A lone histidine stood on one helix of ATPase P from Limnochorda pilosa, amid small hydrophobic side chains, several glutamates and a methionine. This surface was the target for a nanobody. All structures and binding effects described here were computed, not measured, and may be mistaken.

Target sequence: MAEVRIGLGGMSCPSCAPTIERALGEIPGVGTASVNFTVEQATVRFDPERTETQAVVHVVEEMGYTARRARAWLKLGGMSGASCAQTPPRG

Starting nanobody: QVQLQESGGGLVQPGGSLRLSCAASGSISNILTAGWYRQTPGNQRELVATIVVGVLPKYADSLKGRFTISRENAENTVYLQMNSLKPEDTAIYYCKYTFLPRLRYLYDYWGQGTQVTVSS

In silico complex, binder last:
Amino acid sequence: MAEVRIGLGGMSCPSCAPTIERALGEIPGVGTASVNFTVEQATVRFDPERTETQAVVHVVEEMGYTARRARAWLKLGGMSGASCAQTPPRG
Amino acid sequence: QVQLQESGGGLVQPGGSLRLSCAASGSISNILTAGWYRQTPGNQRELVATIVVGVLPKYADSLKGRFTISRENAENTVYLQMNSLKPEDTAIYYCKYTFLPRLRYLYDYWGQGTQVTVSS
């Protein structure tokens, strides 16, 4: 099992937390999902052979919330000046 | 390869109803979300509704409860029930599924589209 912590933006009320937890728990390969409204963070444990962090981010964003990956930030922080950026697709 | 088959479109009078369906076939695993989009001539595709497995659906605000998205558990089929149809709902309706194939990348599959025409 792997674990990821995802920052969540756009939660306007406490009832968002159980809704997001249910959605994340439905992702194939997710074992547990916990959303803390006060610190605006999801903690997700998953089977890396069945899914990955990108699926968690997709589901959060499809529900209309913002997802921030703490581990991805740590990796990018050391590389931001060098930029592995090809021209990014226009969004 | 995943293939999507939309059906249920057609011509309907204002105030009428239609039920669209989108069946997914092929090597299907790890479905994350499904949704419906529509496109009118000269415009970009716009969101109609999305559904995440086990979560309440999300709709475009302009639809105001006239449309309902649902999913059939056993058949990898998503439905769009459209009620109180108006001429402005005339469009090509596309379904989209998002998958996590082969582990590392999300992939969107689009249907071929089904025409809905609301004409008085």

Numbering runs sequentially along each chain, without an antibody scheme. At the start, the binder's CDR1 and CDR3 loops surrounded that histidine, target His58, while CDR2 lay against target Ala23, Glu26 and Val59. In each round, a script mutated the best binder so far, called the parent.

Round 1 tried T98N+Y105W+L106I in CDR3. Thr98 had rested on target His58 and Leu106 on target Gln54 and His58, while Tyr105 grazed target Glu52 and Gln54. The resulting binder was predicted to grip less firmly than the parent and was dropped. No reliable pose emerged, so disturbed packing around the histidine was only a possible cause.

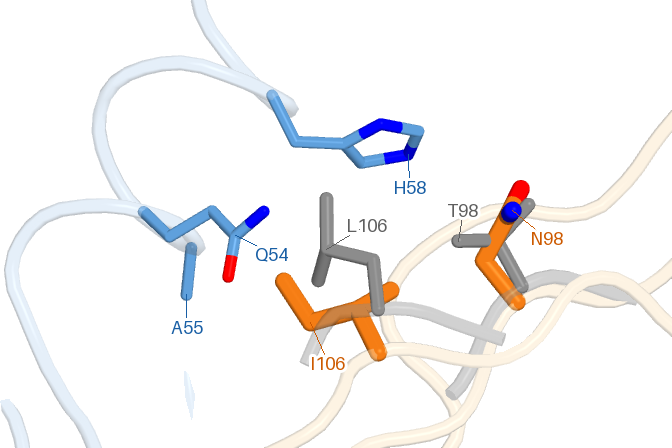
L106I and T98N laid onto the parent's pose near target Gln54, Ala55 and His58, with old side chains gray, new ones orange and target residues blue. Dashes in these pictures mark polar contacts in a single prediction; the discussion ignores those that don't recur across predictions.

Round 2 tried V52I+D108E. Val52 in CDR2 had touched target Val59, and Asp108 in CDR3 had no lasting partner. Following these mutations, predicted binding was enhanced, and the variant became the parent. Ile52 reached target Glu62 and Met63 as well as Val59, and binder Leu56 also met that methionine. Isoleucine's extra carbon plausibly filled space along the helix, although neither mutation was tested alone.

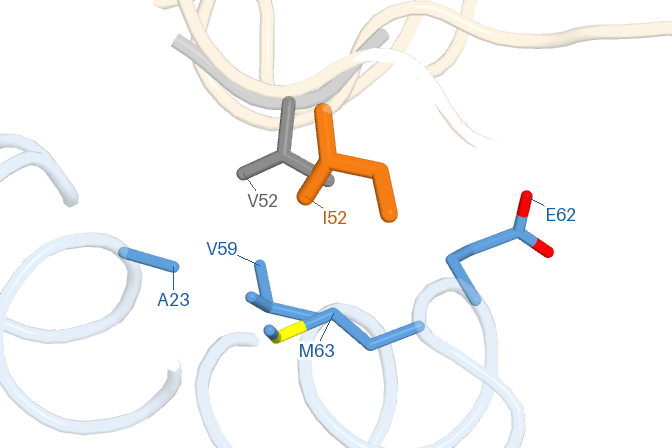
V52I beside target Ala23, Val59, Glu62 and Met63.

Round 3 brought K58R+T98S. Binder Lys58 had lain against target Met63, and Thr98 by now hydrogen-bonded to target His58. Modelled binding under this pair was improved, and both were carried forward. Ser98 kept the hydrogen bond without threonine's methyl group. Arg58 kept the methionine contact and bonded to the backbone of target Glu62, as suits a long side chain rich in donors. Binder Arg104 also gained a bond to the backbone of target Pro48, so either loop may have contributed.

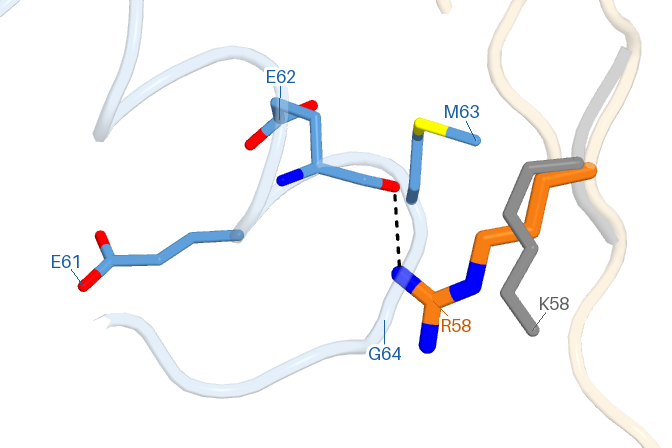
K58R beside target Glu61, Glu62, Met63 and Gly64.

Round 4 combined V53T+L56M+R102S. In CDR2, Val53 had nestled against target Ala23, Glu26 and Val59, and Leu56 against target Met63; Arg102 in CDR3 had no regular contact. The variant's predicted affinity decreased sharply, and the parent stayed. Thr53 only brushed target Glu26, and Met56 found no steady partner. Binder Val55 moved onto target Ala23 and Met63, apparently without making up for the lost hydrophobic packing.

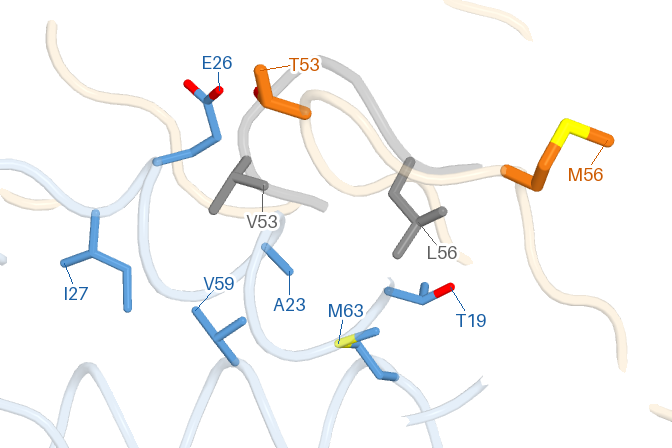
V53T and L56M with target Thr19, Ala23, Glu26, Ile27, Val59 and Met63.

Round 5 applied just V53T+L56M, replacing the same two packing residues. This yielded a binder expected to grip far less firmly than the parent, and it was discarded. Thr53 leaned on target Glu26 alone, and Met56 was again disengaged. The loss therefore did not require R102S, though the remaining mutations could not be separated.

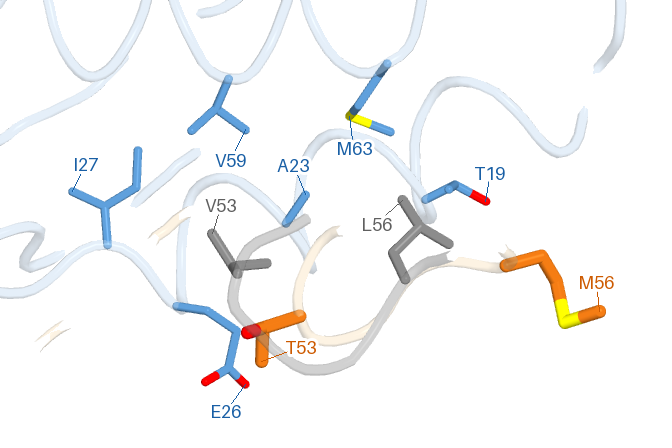
V53T and L56M near target Thr19, Ala23, Glu26, Ile27, Val59 and Met63.

Round 6 tried V53T+L56M+L103S, adding a change at CDR3's Leu103, which had no stable contact. Computed binding was reduced, and the parent was retained. Thr53 and Met56 behaved as before, and Ser103 stayed unengaged. A new hydrogen bond from the backbone of binder Gly54 to target Arg22 may have softened the loss, but the contacts did not show how Ser103 would cause it.

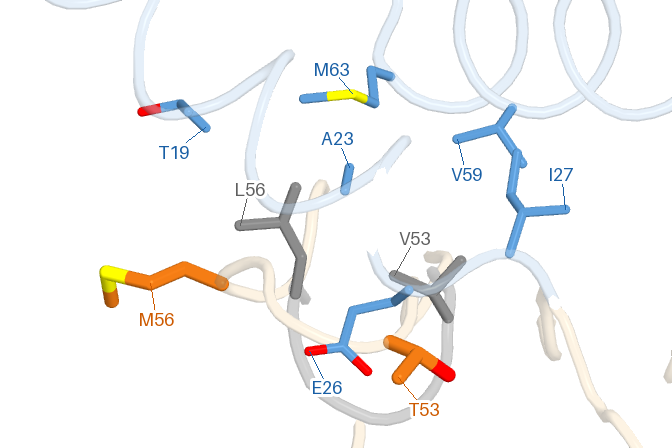
V53T and L56M alongside target Thr19, Ala23, Glu26, Ile27, Val59 and Met63.

Round 7 introduced L56M+P101D+L106V. Leu56 had touched target Met63, Pro101 had no partner, and Leu106 had contacted target Gln54 and His58 while its backbone bonded to target Glu52. Predicted binding under these mutations was improved, giving a new parent. This time Met56 spanned target Thr19, Ala23 and Met63. Val106 sat against target Gln54, Ala55 and His58, and Asp101 remained free. Flexible methionine seemed able to bridge the two helices, but only in some sequence contexts.

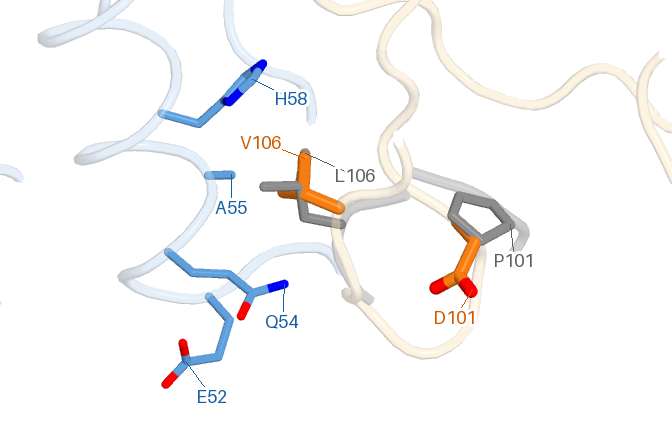
L106V and P101D with target Glu52, Gln54, Ala55 and His58.

Round 8 tested V53I+Y105R. Val53 had fitted against target Ala23, Glu26 and Val59, while Tyr105 skimmed target Gln54. The variant's modelled affinity decreased, and it was set aside. Ile53 touched target Glu26 and Ile27 instead, Arg105 remained peripheral, and binder Met56 lost target Met63. The larger isoleucine may have been too bulky for valine's niche.

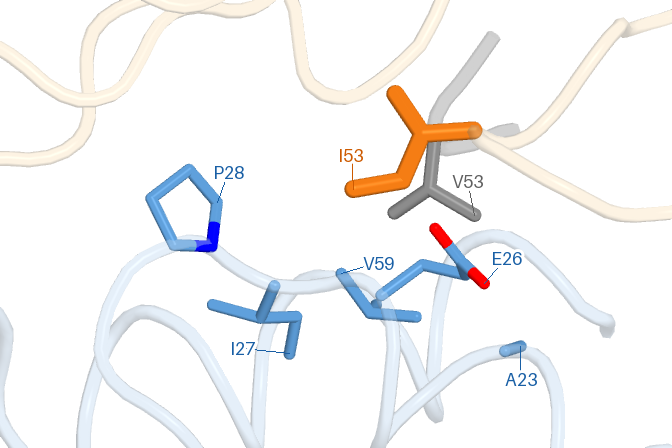
V53I beside target Ala23, Glu26, Ile27, Pro28 and Val59.

Round 9 made T50V+Y105F+V106I. Thr50 had grazed target Glu62 and Tyr105 target Gln54, while Val106 covered target Gln54, Ala55 and His58. The binder was predicted to hold less firmly than the parent, which stayed. Ile106 kept the same partners, Val50 remained marginal and Phe105 lost touch. In CDR2, Val53 lost target Val59 and Met56 lost target Thr19 and Ala23, suggesting an indirect cost that could not be assigned to one mutation.

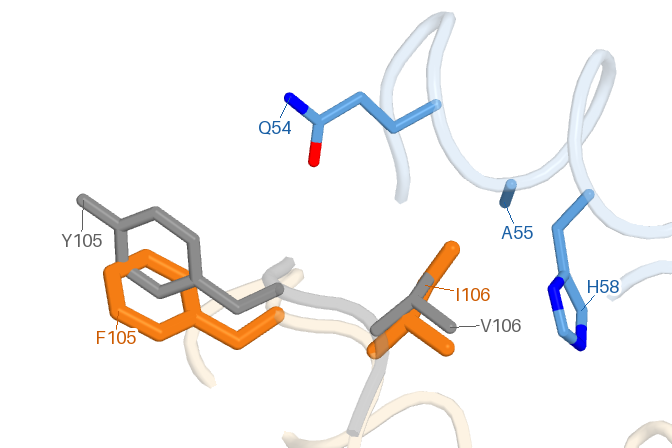
V106I and Y105F with target Gln54, Ala55 and His58.

Round 10 tried N30S+T33I+R104P. In CDR1, Asn30 had touched target Pro28 and Thr33 target Glu62. Arg104 had bonded to the backbone of target Pro48 and stretched along Glu49, Arg50 and Thr51 of the same loop. Following these mutations, predicted binding was greatly reduced, and none was kept. The pose shifted: Ile33 met target His58, Val59 and Glu62, but Ser30 scarcely reached target Pro28, and Pro104 only brushed target Glu52. Proline has neither arginine's reach nor its donors, which probably contributed.

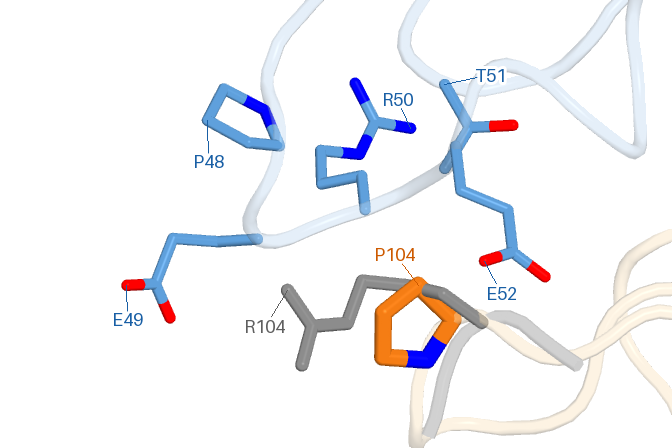
R104P beside target Pro48, Glu49, Arg50, Thr51 and Glu52.

Round 11 combined R104N+V106Q+E108K. Arg104 had held that target loop and Val106 the adjoining helix, while Glu108 touched target His58 near the like-charged Glu62. Computed binding under this set was severely impaired, and the parent stood. There was no trustworthy pose to inspect. Shortening residue 104 and making 106 polar may have outweighed any relief of charge repulsion.

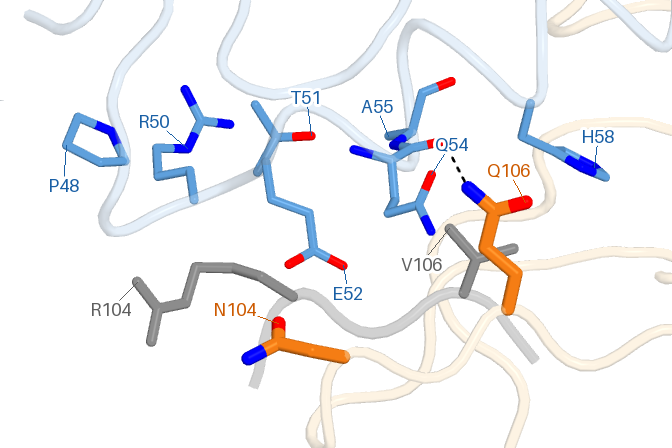
R104N and V106Q with target Pro48, Arg50, Thr51, Glu52, Gln54, Ala55 and His58.

Round 12 brought V53T+P57T+R102S. Val53 had contacted target Ala23, Glu26 and Val59, whereas Pro57 and Arg102 had no lasting partners. The variant's predicted affinity increased, and it became the parent. Thr53 kept valine's contacts and hydrogen-bonded to the backbone of target Ala23; Thr57 and Ser102 stayed unengaged. Threonine resembles valine in shape but carries a hydroxyl, which generally needs a partner when buried. The earlier Thr53 variants lacked this bond, and also lacked P57T, P101D and L106V, so the surrounding sequence probably determined whether threonine could settle in.

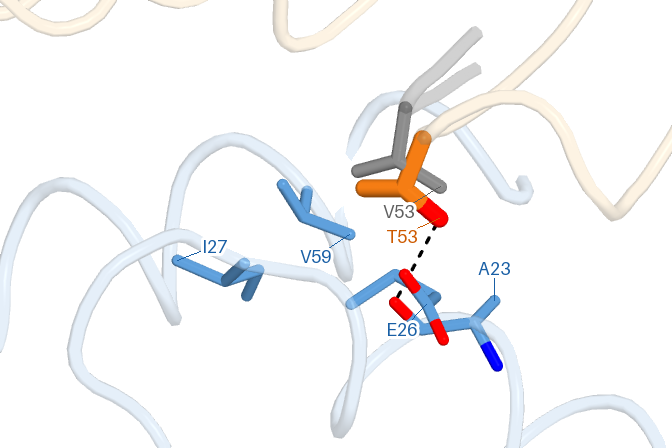
V53T beside target Ala23, Glu26, Ile27 and Val59.

Round 13 tested F99R+L103S, at CDR3 positions with no steady hold on the target. This yielded a binder expected to grip about as firmly as the parent, which was retained. Neither new side chain engaged the target, probably explaining why such large chemical changes were tolerated.

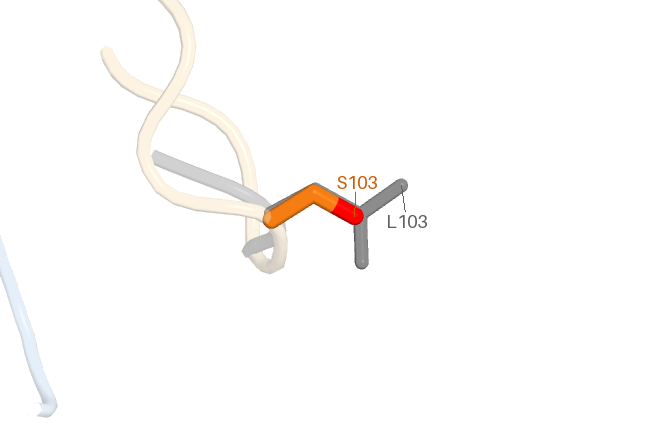
L103S, with no target residue close enough to draw.

Round 14 paired I28V+F99R. Like Phe99, Ile28 in CDR1 had no regular target contact. Modelled binding was essentially unaltered, and the parent stayed. Val28 and Arg99 found no partners either, consistent with their lying outside the interface.

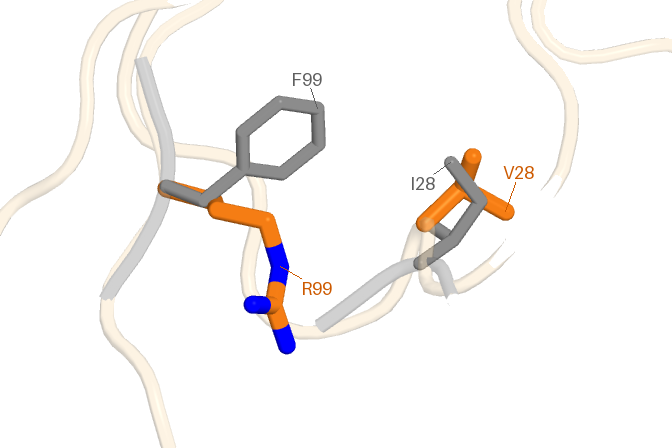
I28V and F99R, with no target residue near enough to show.

Round 15 made L100F+R104K+V106A. Leu100 had touched target Pro28 and Thr51, Arg104 the target loop from Pro48 to Thr51, and Val106 target Ala55 and His58. Predicted binding under these mutations was strongly impaired, and they were dropped. Phe100 traded target Pro28 for Ala55, which Ala106 no longer reached. Lys104 kept the backbone bond but exchanged target Arg50 for Glu52. Keeping that bond was apparently not enough when the side chains fitted differently.

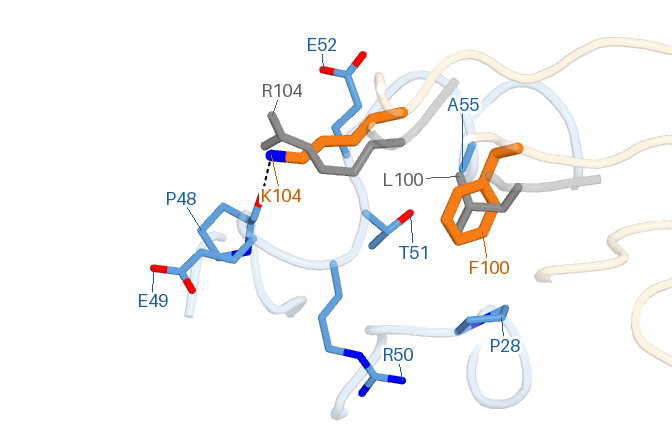
R104K and L100F with target Pro28, Pro48 through Glu52, and Ala55.

Round 16 tried F99R+Y107V, replacing two CDR3 aromatics that lacked stable contacts. The variant's computed affinity was roughly maintained, and the parent remained. Neither replacement engaged the target. Binder Leu100 lost target Pro28 and binder Glu108 lost target His58, suggesting that those contacts were dispensable.

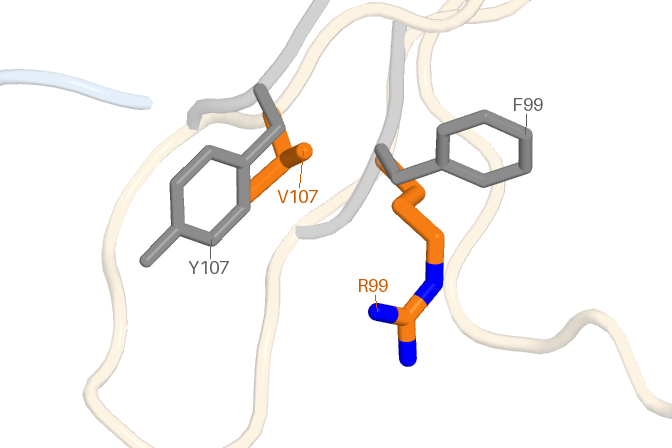
F99R and Y107V, with no target residue within drawing range.

Round 17 introduced L32F+I52V. Leu32 in CDR1 had rested on target His58 and Val59, and Ile52 on target Glu62 and Met63. The binder was predicted to grip far less firmly than the parent and was discarded. Both positions kept their partners, with Phe32 adding target Pro28 and Val52 adding target Val59. However, binder Met56 lost target Ala23, and binder Leu100 lost target Pro28. The ring may have crowded its neighbors while valine filled less space, though the contacts hardly explained so large a drop.

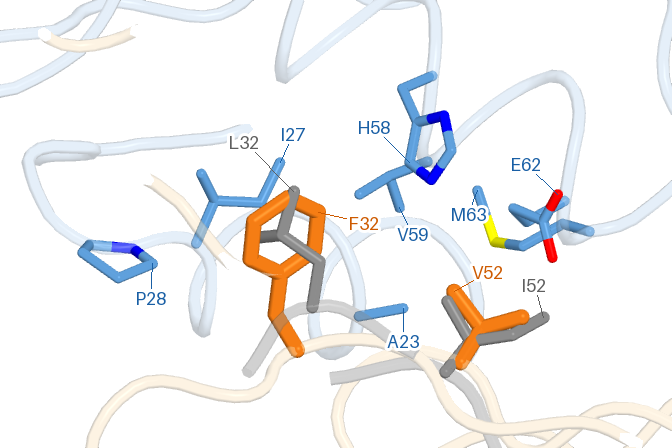
L32F and I52V with target Ala23, Ile27, Pro28, His58, Val59, Glu62 and Met63.

The best design overall came from round 12 and carried V52I+V53T+L56M+P57T+K58R+T98S+P101D+R102S+L106V+D108E. It was predicted to bind far better than the start, through a confidently modelled interface.

Final nanobody: QVQLQESGGGLVQPGGSLRLSCAASGSISNILTAGWYRQTPGNQRELVATIITGVMTRYADSLKGRFTISRENAENTVYLQMNSLKPEDTAIYYCKYSFLDSLRYVYEYWGQGTQVTVSS

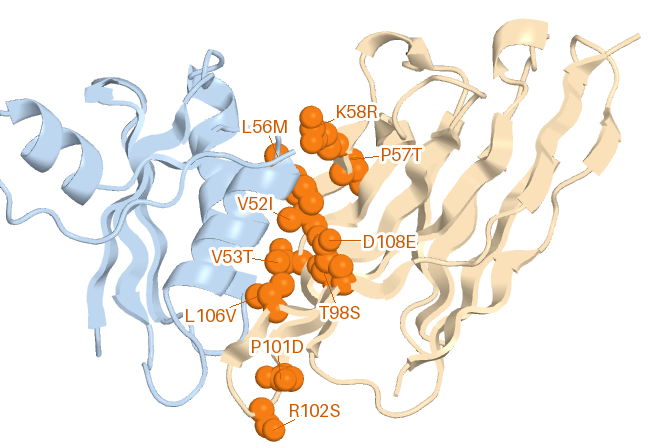
The whole final complex, with the target pale blue, the binder pale orange and side chains that differ from the start as orange spheres.

The predictions favored a binder that surrounded target His58 with moderately sized aliphatic residues, Leu32 and Val106, and a small hydroxyl donor, Ser98. Along the helices, they favored binder Ile52 against target Glu62 and Met63, and flexible Met56 reaching target Thr19 and Ala23. Binder Lys96, never varied, formed a salt bridge with target Glu62. The target's backbone offered further anchors: Glu62 for binder Arg58, Pro48 for binder Arg104, and Ala23 for binder Thr53, which was favored only where it both packed and bonded.

Binder positions 28, 99, 103 and 107 tolerated the changes tried. The predictions disfavored sets that added bulk at 32, 53 or 100, replaced Arg104, or put alanine, glutamine or isoleucine at 106. Because those mutations always came with others, each is a reason for caution and none a firm rule.